The target is an ArsR family transcriptional regulator.

Target sequence: MVRHFKAELFRVLSHATRIRILDALREGPLTVRDLQQRLSVEQSSVSQHLAALRTKDLVEARREGTSVWYAVTDPATWQLLDIAREIYERQLTSNRAMLEALR

Starting nanobody, numbered sequentially along the chain: QVQLVESGGGLVQAGGSLRLSCAASGFTSSIRYTYWYRQAPGKEREWVAAIYIPTGTARYADSVKGRFTISRDNAKNTVYLQMNSLKPEDTAVYYCNVWVRDGGLDNGLYWGQGTQVTVSA

A model of the two together, with the target as the first chain:
């Protein structure tokens, strides 16, 4: 059911570190080590967030040699994040206008 | 079996152009992404561009935005990288990397052998 899917999708996305992982992957596939370094987050935390994202098919993993690489399954995921940023930016513009009208 | 063959590399003067090809054959599953990476001597391999094959959606590293264009020909199972306004800093071996939709962790990612691009000052 589409409503259940939407609810589960947003539940998984409701974590700042998961958003940061998805944003880091815009530049192409990364390993857990790459993500750990870029985000300055513990490896166990990165692995847990990747597992959550993978459970909902938001990321995919592929092995090459001793490395496991992650990529975003569908780039529409980034379009969703971009829309959320646009909403936030419109709110900032409105809040700034209100604050400037106040003394 | 599964093969990825890069071609189109060569020597070119700064400001020039090259078009790289990544021809895929032998795949039983649909290709999801094709990536271009490059590796300069003494440096780590770095991502250059990506194309999501189902929609043709393209993404680029900041260092190549506006100069490189990735495109696809699904009938030929081939992805292209058009490289314009080339700089000496673009000198590297260029690799294509393919992610397929199918299956298991161990068989979903493939690399080509690479093609050399050299840009003289």
């Amino acid at each position: 059911m589409v409503r259940h899917f939407k609810a589960e999708l947003f539940r998984v996305l409701s974590h700042a570190t998961r958003i940061r992982i998805l944003d880091a992957l815009r530049e192409g596939p990364l390993t857990v080590r790459d993500l750990q370094q870029r985000l300055s987050v513990e490896q166990s935390s990165v692995s847990q967030h990747l597992a959550a994202l993978r459970t909902k098919d938001l990321v995919e993993a592929r092995r090459e040699g001793t490395s496991v690489w992650y990529a975003v399954t569908d780039p529409a995921t980034w379009q969703l994040l971009d829309i959320a940023r646009e909403i936030y930016e419109r709110q900032l513009t409105s809040n700034r206008a209100m604050l400037e009208a106040l003394r | 079996q599964v093969q990825l063959v890069e071609s189109g590399g060569g020597l070119v003067q700064a400001g020039g152009s090259l078009r790289l090809s990544c021809a895929a054959s032998g795949f039983t599953s649909s290709i999801r992404y094709t990536y271009w990476y490059r590796q300069a001597p003494g440096k780590e391999r770095e991502w250059v561009a990506a194309i999501y094959i189902p929609t043709g959606t393209a993404r680029y590293a900041d260092s190549v935005k506006g100069r490189f264009t990735i495109s696809r020909d699904n009938a030929k199972n081939t992805v292209y990288l058009q490289m314009n306004s080339l700089k000496p800093e673009d000198t590297a071996v260029y690799y294509c990397n393919v992610w397929v939709r199918d299956g298991g962790l161990d068989n979903g990612l493939y690399w080509g052998q690479g093609t050399q691009v050299t840009v003289s000052a």

Every structure described here, and every gain, loss or lack of change, is a computational estimate rather than a measurement.

## Mutant 1: W99F and D106Y

The CDR3 mutations W99F and D106Y have a strongly negative predicted effect. In the starting design, W99 lies against target P29 and the strand residues E60, R62, W69, Y70 and A71, while D106 only grazes target R63. The mutant cannot be placed reliably on the target. Phenylalanine may be too small to cover this broad patch, although D106Y could also contribute.

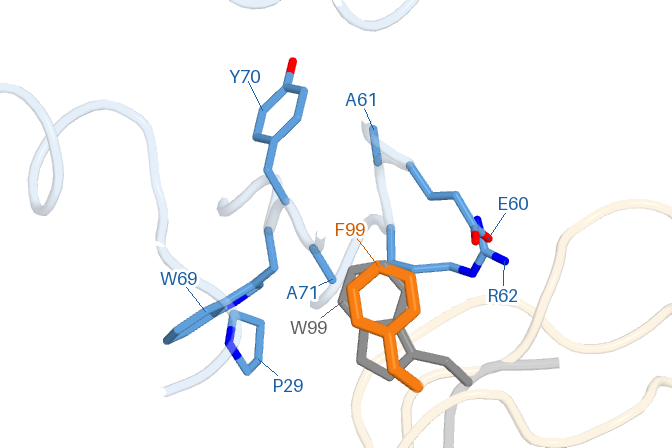
W99F is shown with the old side chain in gray, the new one in orange and target residues, including P29, R62 and W69, in blue. In every panel, a dashed line is a polar contact in that particular model; some don't hold up in repeat predictions, and the text doesn't count them.

## Mutant 2: D102E

For D102E, in CDR3, the predicted effect is neutral. Aspartate and glutamate both just brush target R62. The longer side chain keeps the charge and finds no new partner, so the starting design remains the parent sequence.

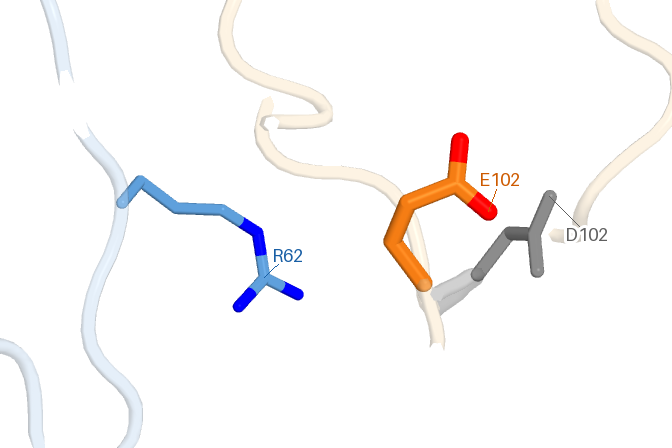
D102E is shown beside target R62.

## Mutant 3: Y52R and L109I

Pairing Y52R in CDR2 with L109I in CDR3 gives a large negative predicted effect. In the parent, Y52 rests on target P75, and L109 on target R62, E64 and W69. No dependable binding arrangement emerges for the mutant. Aromatic rings stack well against proline, which makes the flexible, charged arginine a suspect, but this pair does not separate the mutations.

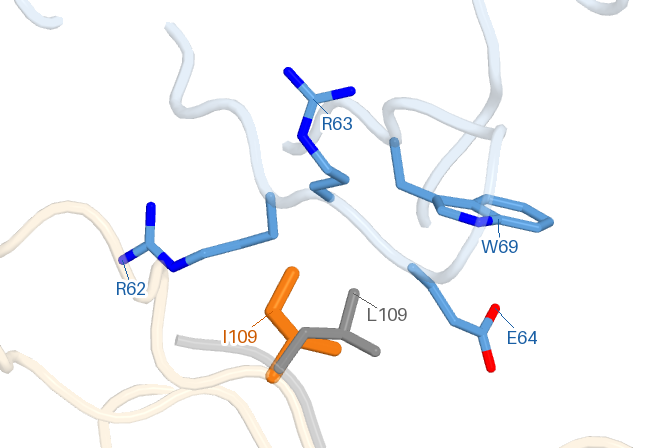
L109I is shown near target R62, E64 and W69, with the mutant laid onto the parent's pose.

## Mutant 4: T57A and W99A

With T57A in CDR2 and W99A in CDR3, the predicted effect is strongly negative. Binder T57 has no stable contact to lose, whereas alanine at 99 removes the entire ring system that covers the target's strands. The mutant's position on the target is uncertain, and the missing tryptophan is the likelier cause.

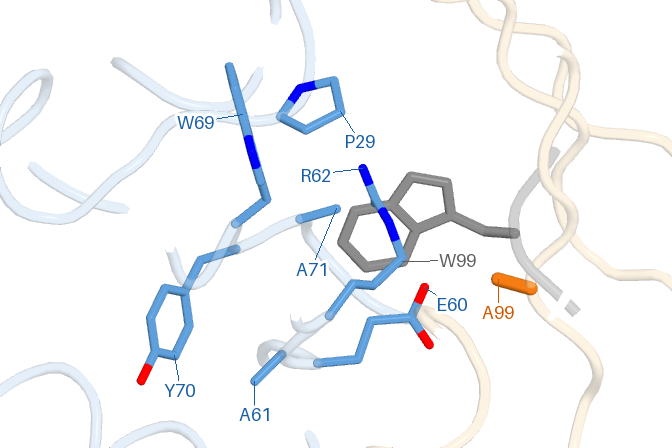
W99A is shown with target P29, E60, R62, W69, Y70 and A71.

## Mutant 5: Y33W and L105N

Y33W in CDR1 and L105N in CDR3 together have a positive predicted effect. Y33 hydrogen-bonds to the backbone of target V72. Tryptophan keeps that bond and extends its larger ring to target P75 and W78, a nonpolar surface on a helix. Neither residue at 105 makes a lasting contact, so W33 is the more plausible source of the gain.

Elsewhere, binder R45 gains a salt bridge to target E64, and binder R59 comes close to the like charge of target R26. This mutant becomes the parent sequence.

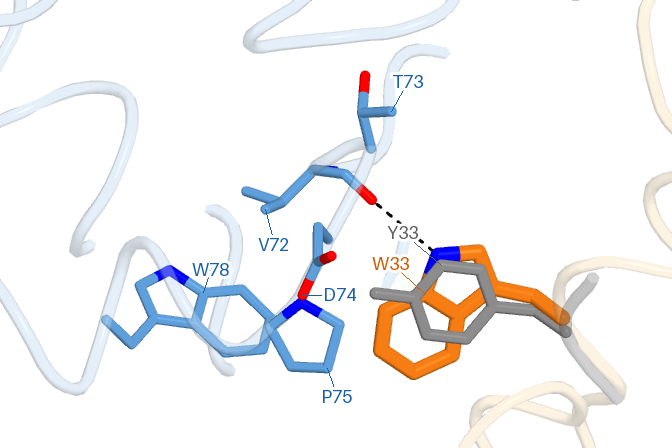
Y33W is shown with target V72, P75 and W78.

## Mutant 6: N107D

The predicted effect of N107D, in CDR3, is positive. Asparagine has no persistent contact, and aspartate makes only a glancing one with target R62. Since the two are nearly the same size, attraction between the new negative charge and the arginine is a reasonable explanation, though no salt bridge appears in this model. D107 is carried forward.

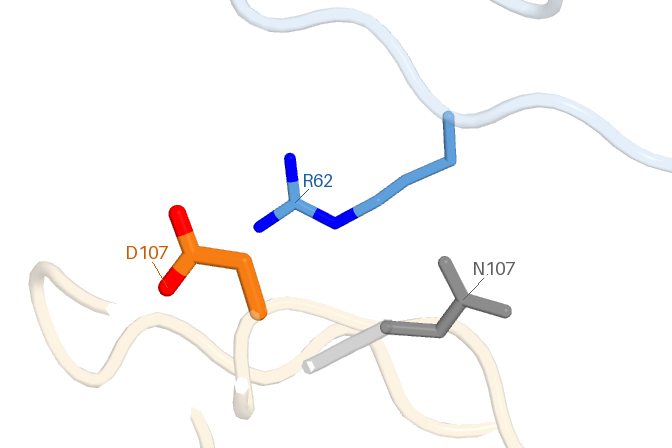
N107D is shown near target R62, with the old binder laid onto the new pose.

## Mutant 7: Y52F and L109E

Combining Y52F in CDR2 with L109E in CDR3 has a strongly negative predicted effect. In the parent, Y52 lies against target D74 and P75, and L109 against target R62. The mutant has no trustworthy docked structure. Phenylalanine lacks the polar hydroxyl, while glutamate puts a negative charge near target E64; either could be responsible.

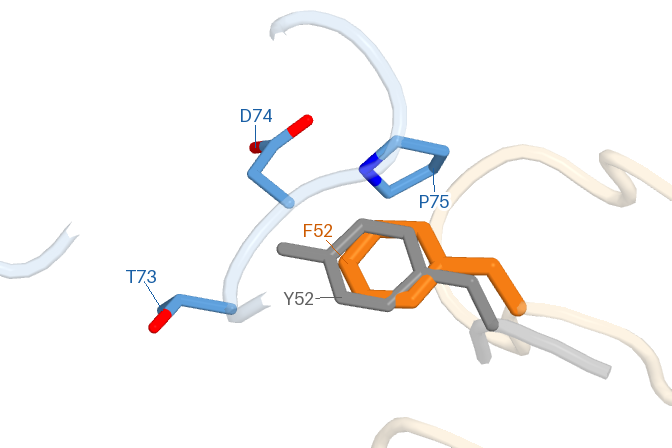
Y52F is shown with target T73, D74 and P75.

## Mutant 8: W33Y and D107G

For W33Y in CDR1 with D107G in CDR3, the predicted effect is large and negative. Tyrosine keeps the bond to target V72 but no longer reaches target P75 or W78, and glycine gives up the light touch on target R62. Nearby, binder Y52 loses target D74 and binder T57 loses target P75. New contacts, including a salt bridge from binder R32 to target E60, apparently do not compensate.

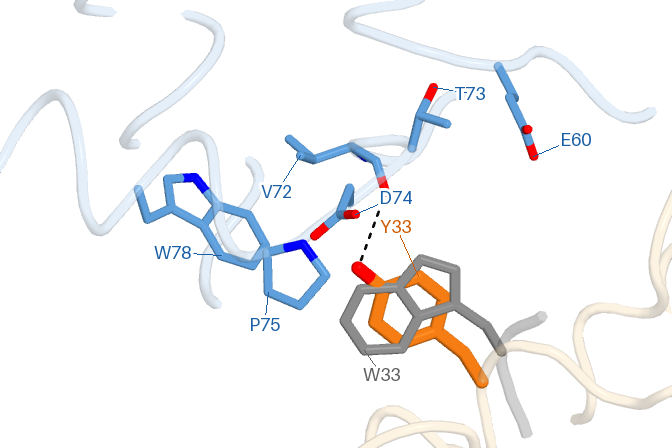
W33Y is shown with target V72, P75 and W78.

## Mutant 9: R32K and R59E

R32K in CDR1 and R59E in CDR2 produce a strongly negative predicted effect. K32 loses the faint contact of R32 with target T73. E59 still meets target W78 but loses both the packing against target R26 and the hydrogen bond to its backbone. Binder G108 also loses a backbone bond to target R62. Removing a like charge beside R26 might seem helpful, but any benefit is outweighed in this pair.

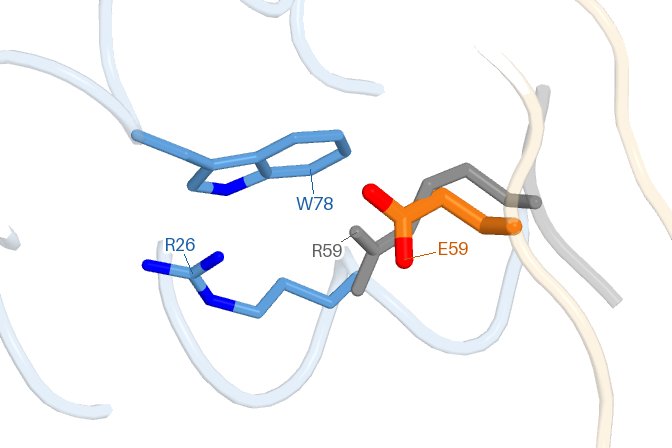
R59E is shown with target R26 and W78.

## Mutant 10: Y35N and Y52H

Together, Y35N in CDR1 and Y52H in CDR2 have a positive predicted effect. The smaller N35 still contacts target P29. H52 gives up target D74, keeps a ring against target P75 and adds a hydrogen bond to the backbone of target T73. A compact ring with polar nitrogens seems well suited to a proline beside exposed backbone, although N35 may share the credit. Both mutations enter the parent sequence.

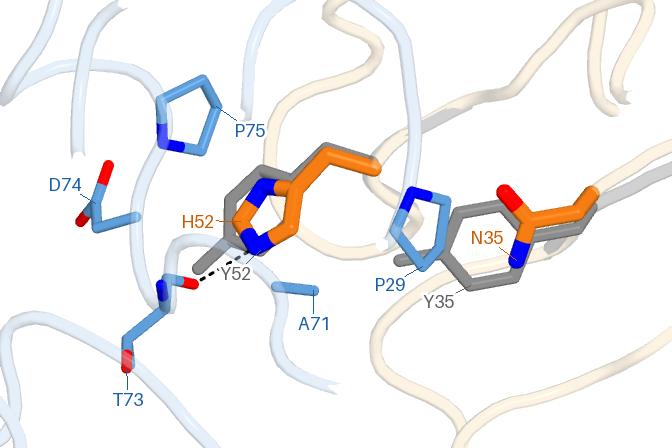
Y52H and Y35N are shown with target P29, T73, D74 and P75.

## Mutant 11: R59Y

On its own, R59Y in CDR2 has a negative predicted effect. Tyrosine lies against target P75 and W78, but the hydrogen bond to the backbone of target R26 disappears, and binder T57 loses its contact with P75. The lost bond may matter, or the bulky ring may crowd its neighbour off the proline.

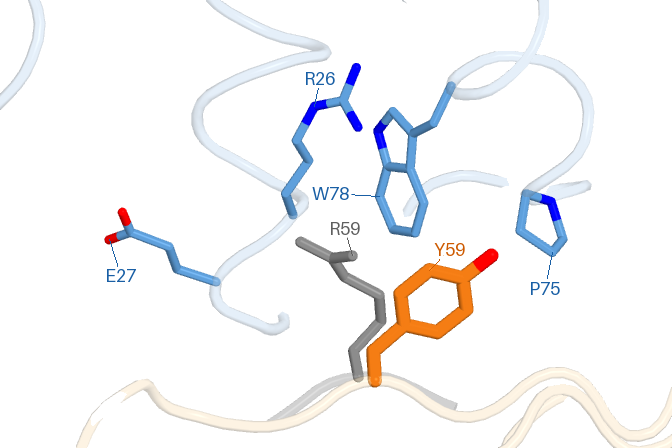
R59Y is shown with target R26, P75 and W78.

## Mutant 12: W33I and H52N

The predicted effect of W33I in CDR1 with H52N in CDR2 is strongly negative. In the parent, both rings lie against target P75, and they hydrogen-bond to the backbone of target V72 and T73, respectively. The mutant finds no convincing placement. Isoleucine's side chain cannot hydrogen-bond and asparagine offers little nonpolar surface, so the pair probably cannot provide the same mix of packing and polar contact.

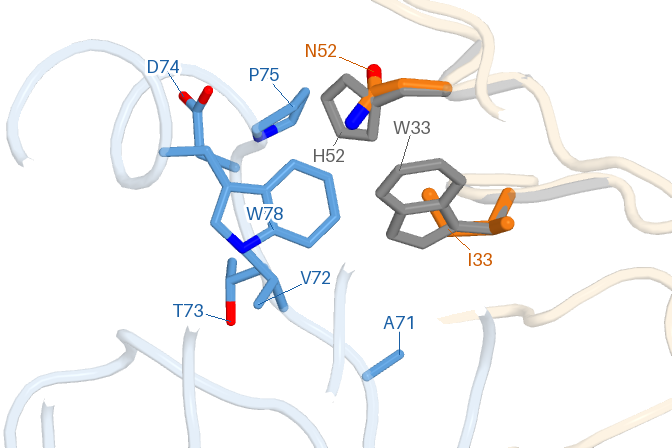
W33I and H52N are shown near target V72, T73, P75 and W78, with the mutant laid onto the parent's pose.

## Mutant 13: H52Y and L109R

With H52Y in CDR2 and L109R in CDR3, the predicted effect is negative. Tyrosine regains target D74 and keeps P75, but loses the bond to target T73. R109 retains leucine's contact with target R62, reaches target W69 and forms a salt bridge with target E64. Meanwhile, binder R101 loses the salt bridges it makes in the parent to target D57 and E60. An attractive new ion pair need not pay for losses elsewhere.

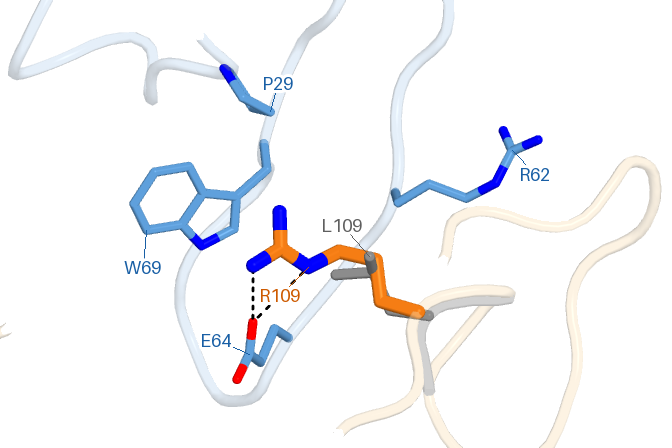
L109R is shown with target R62, E64 and W69.

## Mutant 14: W33Y and D107G

Applied to the present parent, W33Y in CDR1 and D107G in CDR3 have a negative predicted effect. Tyrosine again holds target V72 without reaching P75 or W78. D107 forms a salt bridge with target R62 in this parent, which glycine cannot do, and binder R101 loses its bridges to target D57 and E60. Added contacts from binder R32, D102 and L109 do not appear to cover these losses.

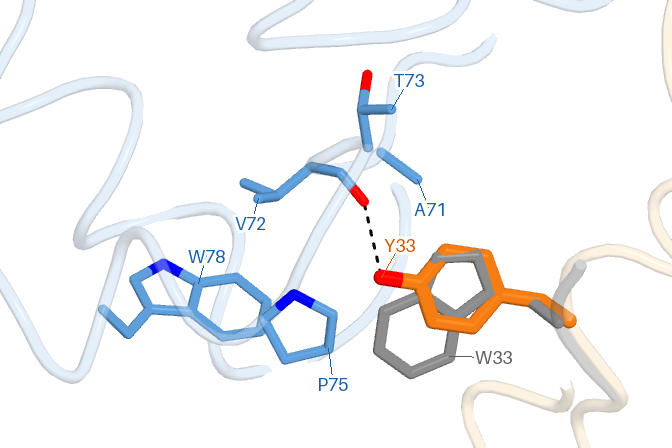
W33Y is shown beside target V72, T73, P75 and W78.

## Mutant 15: W33Y and D107P

When W33Y in CDR1 is paired with D107P in CDR3, the predicted effect is strongly negative. Position 33 again loses target P75 and W78, and the salt bridges of binder D107 and R101 disappear. Proline only skims target R62 and R63. The drop is larger than with glycine at 107, perhaps because proline restricts the shape of the loop.

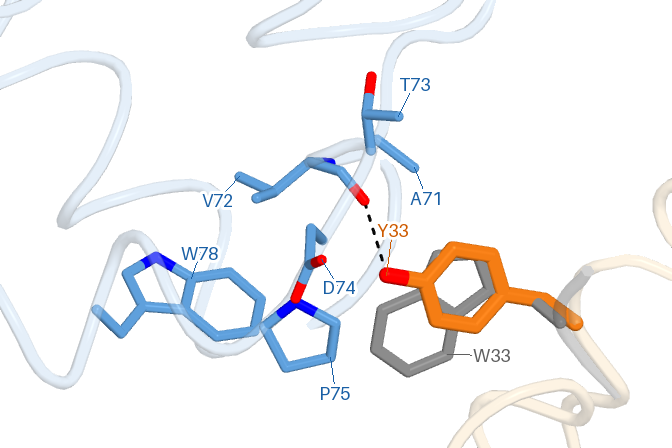
W33Y is shown among target V72, D74, P75 and W78.

## Mutant 16: R59L and V100G

R59L in CDR2 and V100G in CDR3 have an essentially neutral predicted effect. Leucine keeps the contact with target W78, shedding both the bond to target R26 and the nearby like charge. G100 preserves the hydrogen bond to target R62, which uses the binder's backbone and needs no side chain. Binder R32 and W47 gain contacts that may offset the lost bond. The parent sequence is retained.

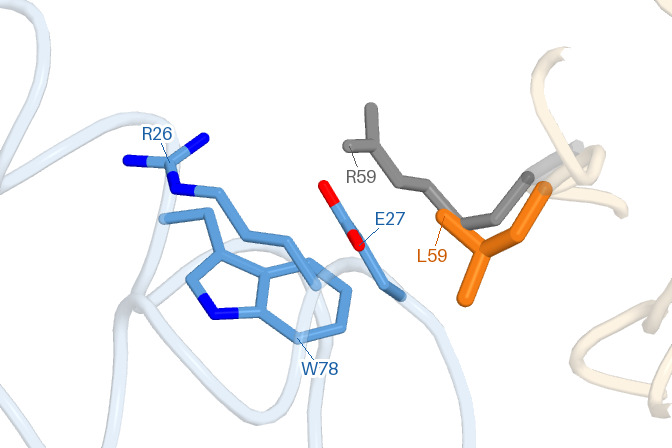
R59L is shown with target R26, E27 and W78.

## Mutant 17: L109I

The predicted effect of L109I alone, in CDR3, is negligible. Isoleucine stays against target R62 and trades target E64 for W69. Binder D107 loses its salt bridge and G108 its backbone bond to R62, and the contacts do not explain why this costs so little. The parent keeps leucine. This tolerance points toward Y52R as the problem in mutant 3, although that parent was different.

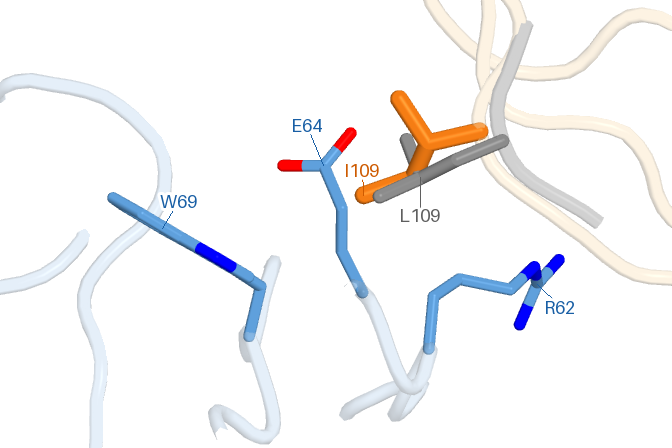
L109I is shown with target R62, E64 and W69.

## Mutant 18: R59P and G108S

For R59P in CDR2 with G108S in CDR3, the predicted effect is about neutral, and the parent stands. Proline touches target W78 without bonding to target R26, S108 keeps the backbone bond to target R62, and binder W47 gains target P29. As with leucine at 59, the R26 bond appears dispensable, so its loss alone is unlikely to explain R59Y.

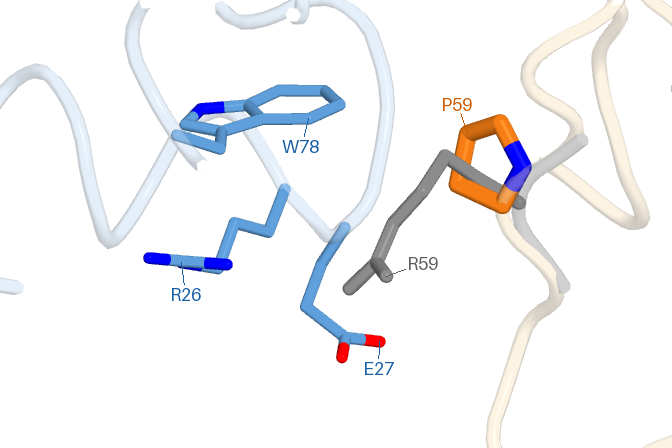
R59P is shown with target R26, E27 and W78.

## Mutant 19: N35D and R101P

N35D in CDR1 and R101P in CDR3 bring a large negative predicted effect. The binder adopts a different pose, in which D35 leaves target P29 and forms a salt bridge with target R62, close to the like charge of target E64. P101 has no lasting contact, so the bridges to target D57 and E60 are gone. The new charge, the lost arginine or a stiffer loop could each drive the shift.

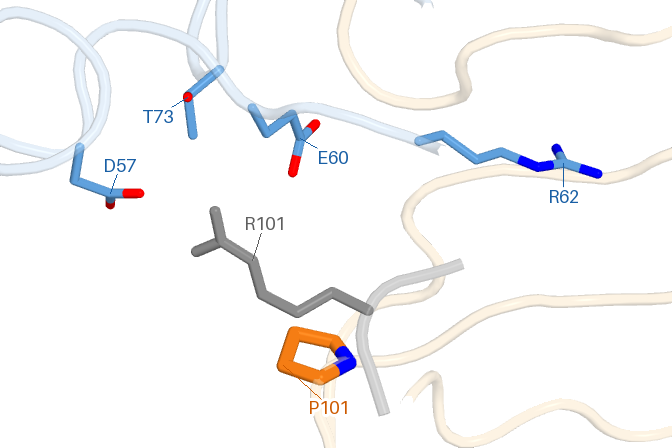
R101P is shown with target D57, E60 and R62.

## The final design

The best design is mutant 10, which carries Y33W, Y35N, Y52H, L105N and N107D. Its predicted improvement over the start is large, and its interface is modelled with confidence.

Final sequence: QVQLVESGGGLVQAGGSLRLSCAASGFTSSIRWTNWYRQAPGKEREWVAAIHIPTGTARYADSVKGRFTISRDNAKNTVYLQMNSLKPEDTAVYYCNVWVRDGGNDDGLYWGQGTQVTVSA

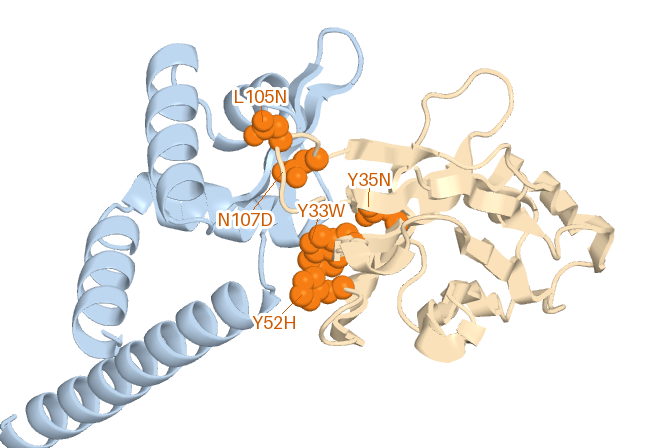
The final complex is shown with the target in pale blue, the binder in pale orange and the side chains that differ from the start as orange spheres.

## What this target wants

The predictions favor a binder that covers two patches. On the target's strands, around R62 and W69, they favor a broad tryptophan at binder position 99. Around target P75 and W78, they favor rings that can also hydrogen-bond to the neighbouring backbone: tryptophan at 33 and histidine at 52. Asparagine at 35 is enough to contact target P29.

The favored charges complement the target's, with binder D107 near target R62 and binder R101 facing target D57 and E60. Leucine or isoleucine suits position 109. Position 59 stays against target W78 and accepts arginine or, in the pairs tested, leucine or proline. Positions 100 and 108 bond through their backbones and appear to allow some variation, as does the peripheral 102.

The predictions argue against smaller residues at 33 or 99, tyrosine or glutamate at 59, charged residues at 35, 52 or 109, and proline at 101 or 107. Apart from R59Y, these warnings come from paired mutations, so the blame on any one residue remains an inference.